Side-chain changes in a minibinder for an ArsR family regulator

The target is an ArsR family transcriptional regulator from Alphaproteobacteria, or possibly one domain of it: MTSVHATLQRPENTAPIFAALGDPWRLSIVERLGEDGPLPTSRLNGPGSGVTRQGITKHLRVLEQAGLVESFRVGRDRFWRLRVEQLVIARRYLDQVSAEWEDRLARLKSLVEG

The starting binder has 90 residues: MEPEEFRAEVRRLLELAHRDPENRKRILRKAIKVLRELHAEIRRLKAGAGTIKGFAAALAFVQQKALFAFGAVDDFFEKVRRDEEAAANQ

Co-folded model of the target and the binder:
């Protein structure tokens, strides 16, 4: 599948992903799509009562804008699935975080020991 | 340690280390002990990052602890550098 709006993936481009997954409802949606997806909008109920179809669509649009999910149509239904390449970006970001942290920790240790 | 407690303790220790040069090394050893929690947690999260739950936990950790700690450590070094430059120019 070819993305028309492919974005150059750099460490600073993960901030929208963090913002999108800071909401427990959106995290639940991502988890559900990872386990059971693709799913139609009607099958993506948030945790707890009171989440409307309009509320779910709003969350899905936020996730879509962040690049975490994508949709496609089957007949009259719209289905959603994870964009798995974004998980690779998150893992790469953790590697960068780890390397930068090791550098900072080494600087602190040098100050204490030197 | 819960994120809020972690952030408060890191902030406290690094601020104290900046304000108290005589005891800075002793205070920084305490700060390093607290900050090593991040190292261990990063390793654990990398091992689990292949799952959705592992991915979500990693992002929450980065947002709640790691980015704060990076900024706090960078701010500490910048403040110490500025104090040393001011003293040298006096």
């Amino acid at each position: 599948m070819t993305s028309v709006h492919a974005t150059l993936q750099r460490p600073e481009n993960t901030a929208p992903i963090f913002a999108a997954l800071g909401d427990p409802w959106r995290l639940s949606i991502v988890e559900r799509l990872g386990e059971d997806g693709p799913l139609p909008t009607s099958r993506l109920n948030g945790p707890g009562s009171g989440v409307t179809r309009q509320g779910i669509t709003k969350h899905l649009r936020v996730l879509e804008q962040a690049g975490l999910v994508e949709s496609f149509r089957v007949g009259r239904d719209r289905f959603w699935r994870l964009r798995v390449e974004q998980l690779v970006i998150a893992r790469r970001y953790l590697d960068q975080v780890s390397a930068e942290w090791e550098d900072r920790l080494a600087r602190l240790k040098s100050l204490v020991e030197g | 340690m819960e994120p809020e407690e972690f952030r408060a303790e890191v902030r406290r220790l690094l601020e104290l280390a900046h304000r108290d040069p005589e005891n800075r090394k002793r205070i920084l050893r305490k700060a390093i002990k607290v900050l090593r929690e991040l190292h261990a947690e990063i390793r654990r999260l990398k091992a689990g990052a292949g799952t959705i739950k592992g991915f979500a936990a990693a992002l929450a950790f980065v947002q709640q602890k790691a980015l704060f700690a990076f900024g706090a450590v960078d701010d500490f070094f910048e403040k110490v550098r500025r104090d040393e430059e001011a003293a040298a120019n006096q």

The site is mostly helical. At one end, target residues Phe18, Leu21, Leu27, Val30, Leu87 and Ala90 form a nonpolar surface bordered by Glu31. From there it follows the target's Leu94, Val97, Trp101, Leu105 and Leu108 to Leu111 and Val112, flanked by charged residues such as Asp95 and Arg104. The binder meets this surface with its second and third helices. Every structure and outcome described here is computed, not measured. Each design is built from, and compared with, the best so far, called the working design.

Predicted affinity for L28F + A69R is severely compromised relative to the start. The binder's Leu28, in helix 2, originally rests against target Leu111 and Val112, and its Ala69, in helix 3, against target Trp101. The variant cannot be placed reliably on the target. A larger ring at 28 may crowd its neighbours, and arginine at 69 may force bulk and charge into a tight space, but the effects cannot be separated. Neither change is kept.

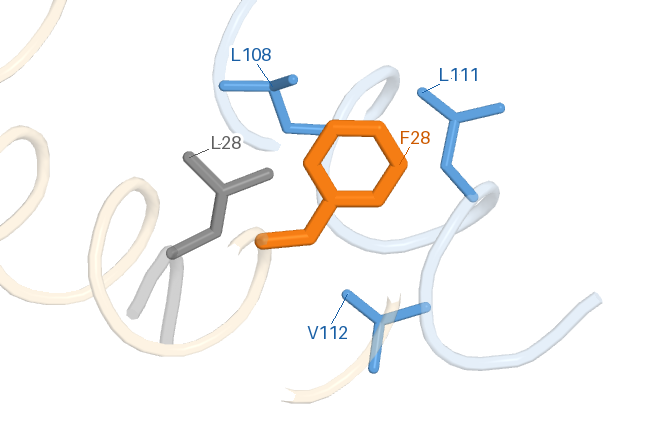
L28F beside target Leu108, Leu111 and Val112, with the old side chain gray, the new one orange and target residues blue. In every panel, a dashed line is a polar contact in that particular model; some don't hold up in repeat predictions, and the text doesn't count them.

Following K25G + L35Q, the binder is predicted to bind more weakly. Both positions lie in its helix 2, where Lys25 touches target Val112 and Leu35 touches target Trp101. No dependable arrangement emerges for the new complex. Glycine can loosen a helix, and glutamine is a more polar partner for an aromatic ring, so either could contribute. The start remains the working design.

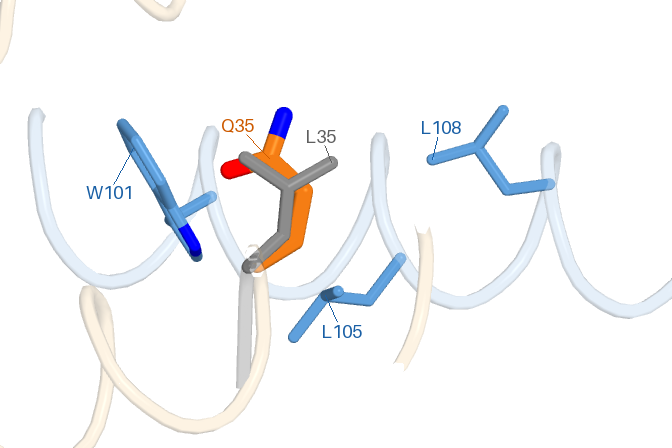
L35Q with target Trp101, Leu105 and Leu108.

With F55L, predicted binding improves over the working design. Phe55, in binder helix 3, contacts target Leu68, Leu87 and Ala90, whereas leucine retains only Ala90. Nearby contacts with target Gly34 and Leu21 also go, but binder helix 2 gains some: Ile32 with target Val112, His39 with target Leu105, and Lys46 with target Asp95. The smaller side chain may let the binder settle better along the site. F55L is carried forward.

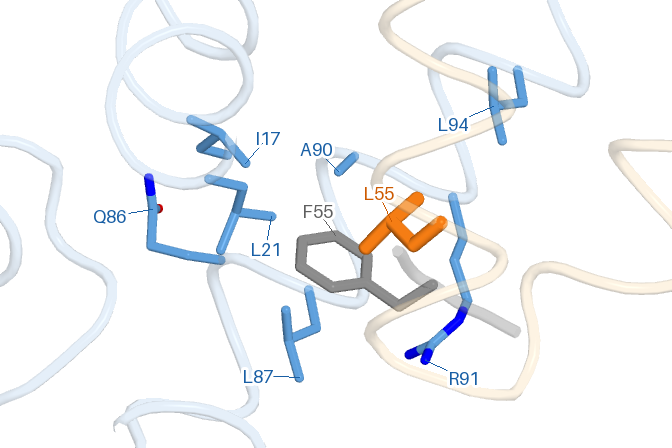
F55L among target Leu21, Leu87, Ala90, Arg91 and Leu94.

Should L28D + K46G be made, recognition of the target is expected to deteriorate sharply. Binder Leu28 lies against target Leu111 and Val112, while binder Lys46 touches target Leu94 and forms a salt bridge with Asp95. The variant's placement is uncertain. Plausibly, aspartate is costly to bury against nonpolar groups, and glycine gives up both the charge pair and some helix stability. Both changes are dropped.

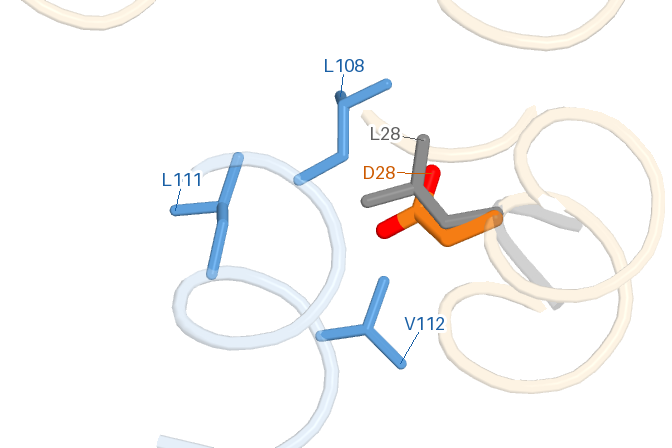
L28D with target Leu108, Leu111 and Val112.

For L35A + L55K, computed affinity is heavily compromised. In the working design, binder Leu35 meets target Trp101 through its side chain and a backbone hydrogen bond, and binder Leu55 meets target Ala90. No trustworthy complex is obtained afterwards. Alanine may leave a gap beside the tryptophan, while lysine brings a charge to a largely nonpolar patch. The working design keeps both leucines.

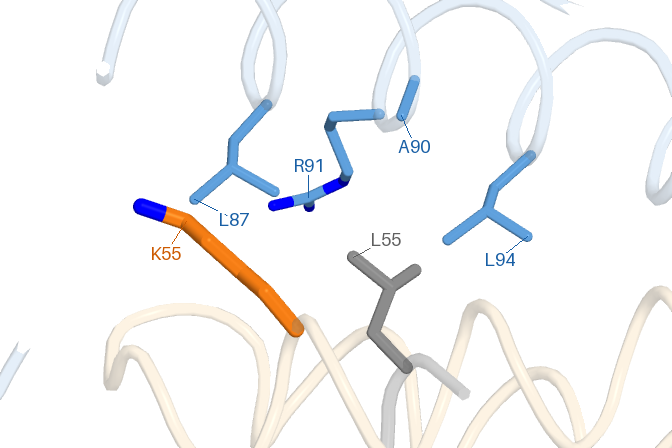
L55K with target Leu87, Ala90, Arg91 and Leu94.

Following G50E + K53R, the binder is modelled as binding more strongly. Its Lys53, in helix 3, only grazes target Leu27 and Glu31; arginine lies against both and forms a salt bridge with Glu31. In the preceding binder loop, position 50 makes a backbone hydrogen bond to target Arg91 as either glycine or glutamate. Arginine's reach and broad charged tip offer the likelier explanation, though neither change is tested alone. Both join F55L in the working design.

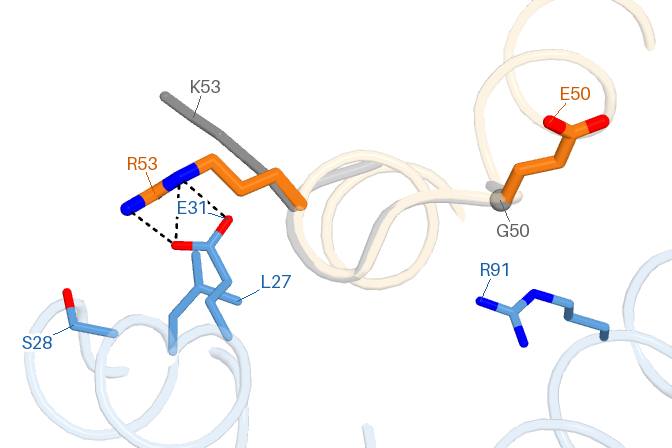
G50E + K53R with target Leu27, Ser28, Glu31 and Arg91.

With I52G + D74I, predicted binding falls far below that of the working design. These positions lie far apart on binder helix 3: Ile52 covers target Val30, Glu31 and Leu87, and Asp74 pairs with target Arg104. The variant has no well-defined position on the target. Removing a nonpolar anchor, a salt bridge or both could account for this, and the pair is discarded.

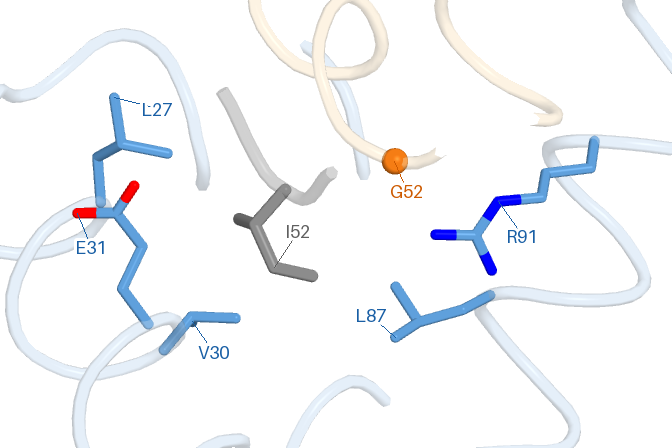
I52G, overlaid on the earlier design's pose, with target Leu27, Val30, Glu31, Leu87 and Arg91.

Should L38E + L55V be made, recognition is predicted to deteriorate. Binder position 38, in helix 2, still touches target Trp101, and position 55 still touches target Leu87 and Ala90. Elsewhere, binder Phe6 and Leu35 gain contacts, but Glu50 loses its hydrogen bond to target Arg91 and Val73 leaves target Trp101. Keeping a partner need not mean suiting it: glutamate may be too polar beside the ring, and valine is less favorable in a helix than leucine. Neither is adopted.

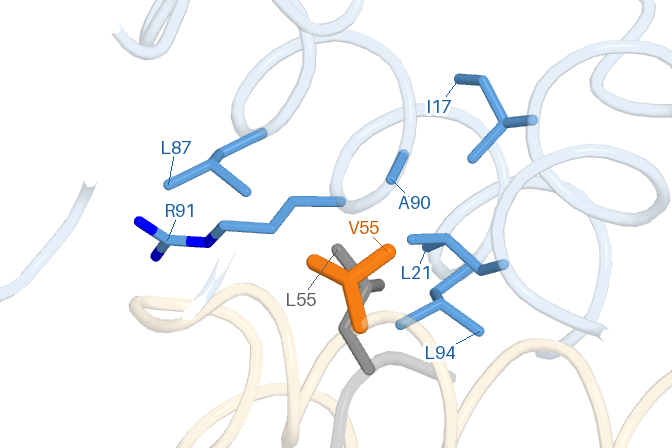
L55V among target Ile17, Leu21, Leu87, Ala90 and Leu94.

Modelled affinity for K46L + A56G is greatly reduced. Leucine at binder position 46 keeps the contact with target Leu94 but cannot form the salt bridge to Asp95. In binder helix 3, Ala56 rests on target Leu21, whereas glycine merely brushes target Leu27. The hydrogen bond to target Arg91 also disappears. Gains elsewhere, including a salt bridge from binder Arg43 to target Glu102, apparently do not compensate, and the working design stands.

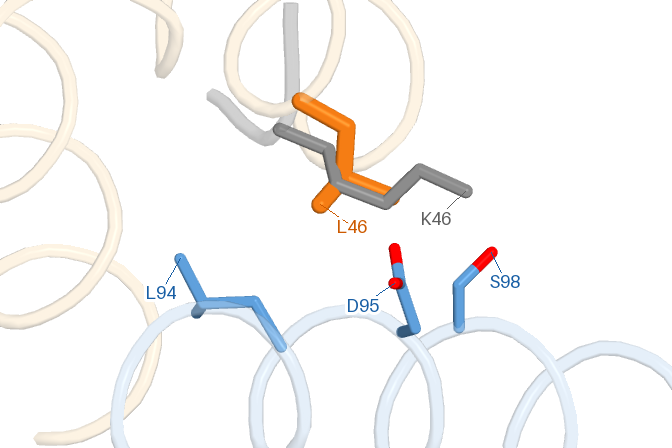
K46L with target Leu94, Asp95 and Ser98.

Following K25M + G71L, the binder is expected to bind about as strongly as before. Its Met25 touches target Val112 as lysine does, suggesting that this contact needs no charge. In binder helix 3, Gly71 has no consistent partner, while leucine reaches target His5. Binder His39 gains hydrogen bonding to target Ser98, but Phe70 and Val73 lose contact with target Val97 and Trp101, respectively. The changes are not retained.

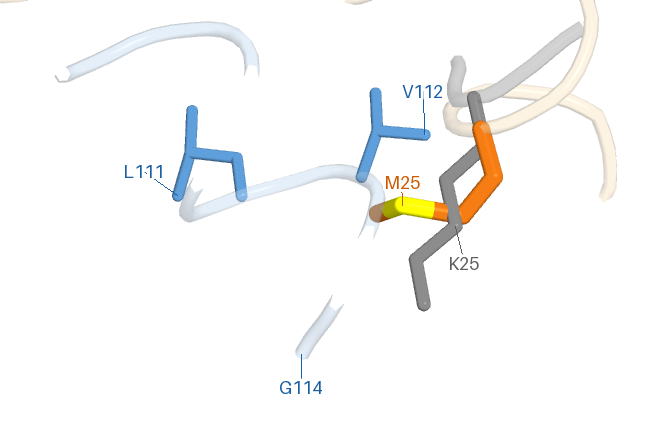
K25M with target Leu111, Val112 and Gly114.

With F77D, predicted binding holds roughly steady. Phe77, in binder helix 3, lies against target Arg107, Leu108 and Leu111. Aspartate replaces that packing with a salt bridge to Arg107, which binder Asp74 now also engages. Charge pairing seems to offset the lost nonpolar contact, but with no clear advantage Phe77 stays.

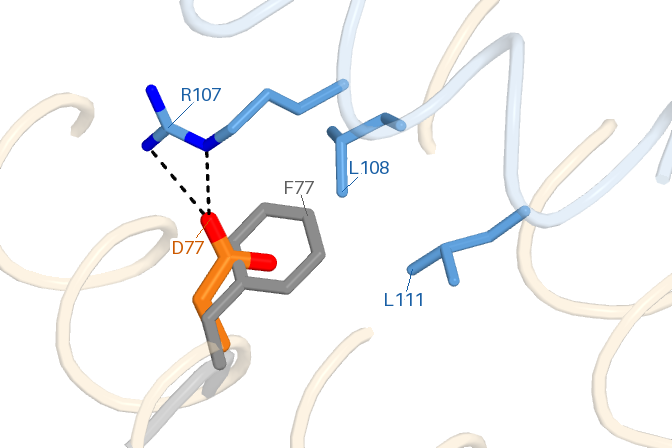
F77D with target Arg107, Leu108 and Leu111.

Should L55F be made, computed recognition deteriorates steeply. Binder Leu55 touches target Leu87 and Ala90, and the restored phenylalanine adds Leu21, Arg91 and Leu94. However, binder Glu50 loses its hydrogen bond to target Arg91, and binder Ile52 parts from target Leu87. The ring may win its own contacts by displacing its neighbours. This agrees with the earlier comparison of these two residues, and Leu55 remains.

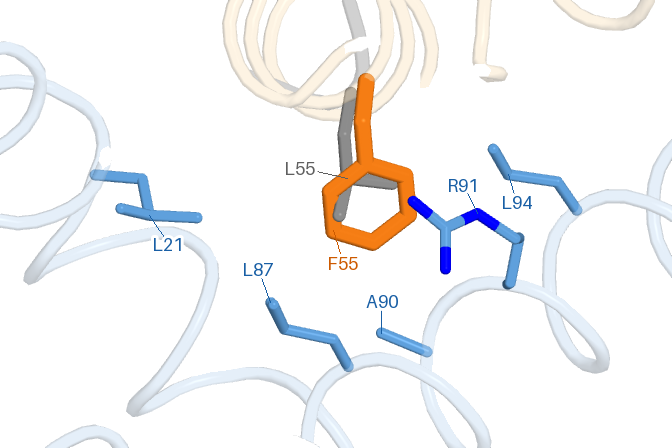
L55F among target Leu21, Leu87, Ala90, Arg91 and Leu94.

Predicted affinity for A56I is severely compromised. Binder Ala56 sits against target Leu21, while isoleucine instead meets target Leu27, Val30 and Glu31. The binder's Ile52 and Leu55 also acquire partners, so a shortage of contacts does not explain the result. A bulky, branched residue may disturb the close approach that alanine allows. The working design keeps Ala56.

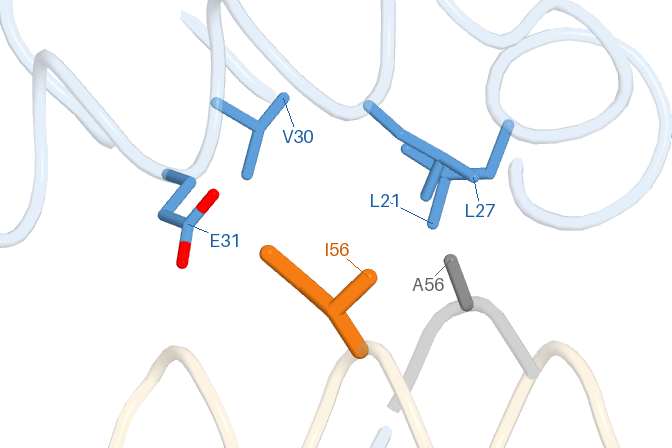
A56I with target Leu21, Leu27, Val30 and Glu31.

Following V73I, modelled binding is about as strong as before. Either residue at this position in binder helix 3 contacts target Trp101, Arg104 and Leu108, and the variant adds a hydrogen bond from binder His39 to target Glu102. There appears to be room for the extra carbon but little reward for it, so Val73 is retained.

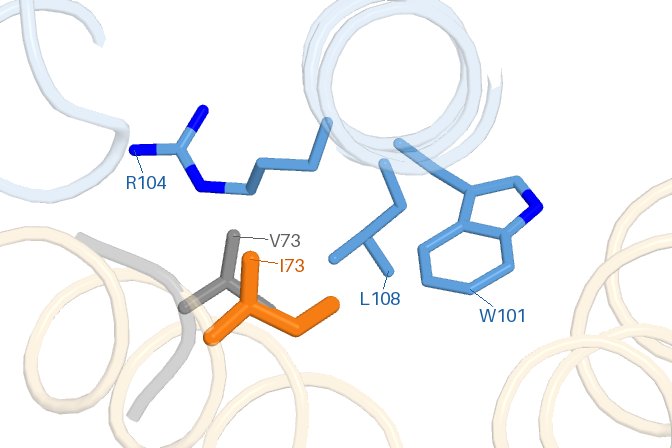
V73I with target Trp101, Arg104 and Leu108.

With F70L, computed binding stays about level with the working design. Phe70, in binder helix 3, spans target Thr7, Val97, Glu100, Trp101 and Arg104. Leucine gives up Thr7 and Val97, and binder Lys46 loses touch with target Leu94. The remaining packing around target Trp101 seems sufficient without an aromatic partner here. The change is not carried forward.

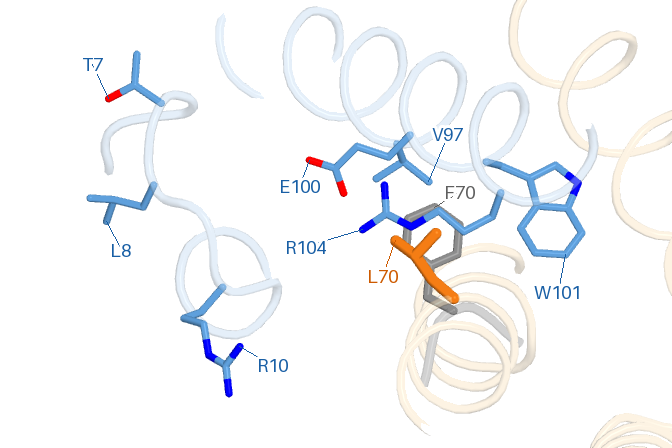
F70L with target Thr7, Val97, Glu100, Trp101 and Arg104.

Should I42F be made, recognition of the target is predicted to improve. Ile42, in binder helix 2, touches target Ser98 and Trp101; phenylalanine keeps these and extends to Leu94 and Val97. Packing around the tryptophan reorganizes: binder Phe61 joins it while Leu35, Ala69 and Val73 withdraw, although Leu35 gains a backbone hydrogen bond to it. Binder Arg36 also reaches target Leu105. The broad ring probably covers this largely nonpolar stretch more fully, and I42F enters the working design.

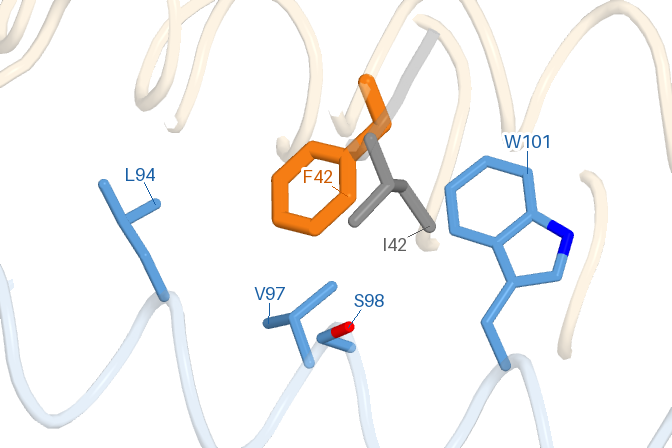
I42F with target Leu94, Val97, Ser98 and Trp101.

For F42M + F77Q, expected affinity is greatly compromised. Beforehand, binder Phe42 covers target Leu94, Val97, Ser98 and Trp101, and binder Phe77 meets target Arg107 and Leu108. Afterwards, no convincing bound arrangement is found. Since position 77 tolerates aspartate in an earlier design, suspicion falls on exchanging the ring at 42 for flexible methionine, but this pair does not isolate it. Neither change is kept.

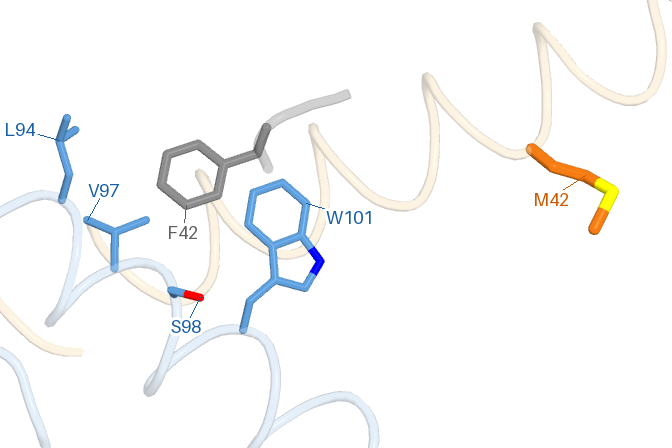
F42M, overlaid on the earlier design's pose, with target Leu94, Val97, Ser98 and Trp101.

The best design overall carries I42F + G50E + K53R + F55L. It is predicted to bind far better than the start, and its interface is modelled with confidence.

Its sequence is: MEPEEFRAEVRRLLELAHRDPENRKRILRKAIKVLRELHAEFRRLKAGAETIRGLAAALAFVQQKALFAFGAVDDFFEKVRRDEEAAANQ

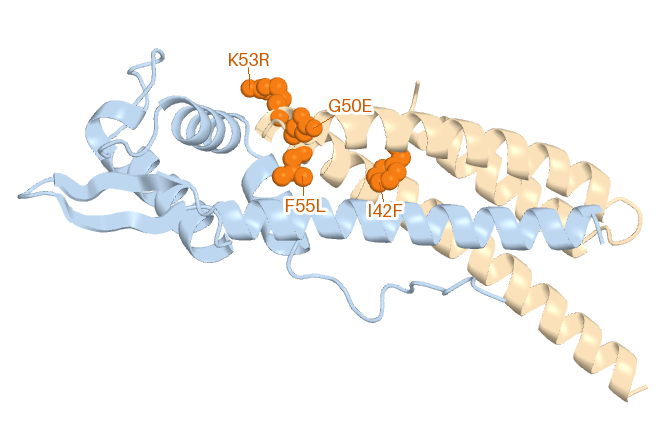
The whole final complex, with the target pale blue, the binder pale orange and side chains that differ from the start as orange spheres.

The predictions favor a binder with a long nonpolar face whose side chains are sized to their surroundings. The clearest preferences come from single changes: phenylalanine over isoleucine at binder position 42, facing target Leu94, Val97 and Trp101; leucine over phenylalanine at 55, facing target Ala90; and alanine over isoleucine at 56, facing target Leu21. Paired changes suggest, less firmly, keeping the binder's nonpolar Leu28, Leu35, Leu38 and Ile52 and its small Ala69.

Around that face, the favored design pairs binder Arg53 with target Glu31, binder Lys46 with target Asp95 and binder Asp74 with target Arg104, while its loop backbone at 50 bonds to target Arg91. Binder positions 70, 73 and 77 allow some latitude, accepting leucine, isoleucine and aspartate, respectively. The predictions argue against extra bulk at 55 or 56 and, on the evidence of paired changes, against new charges in the nonpolar face or glycine at helical contact positions.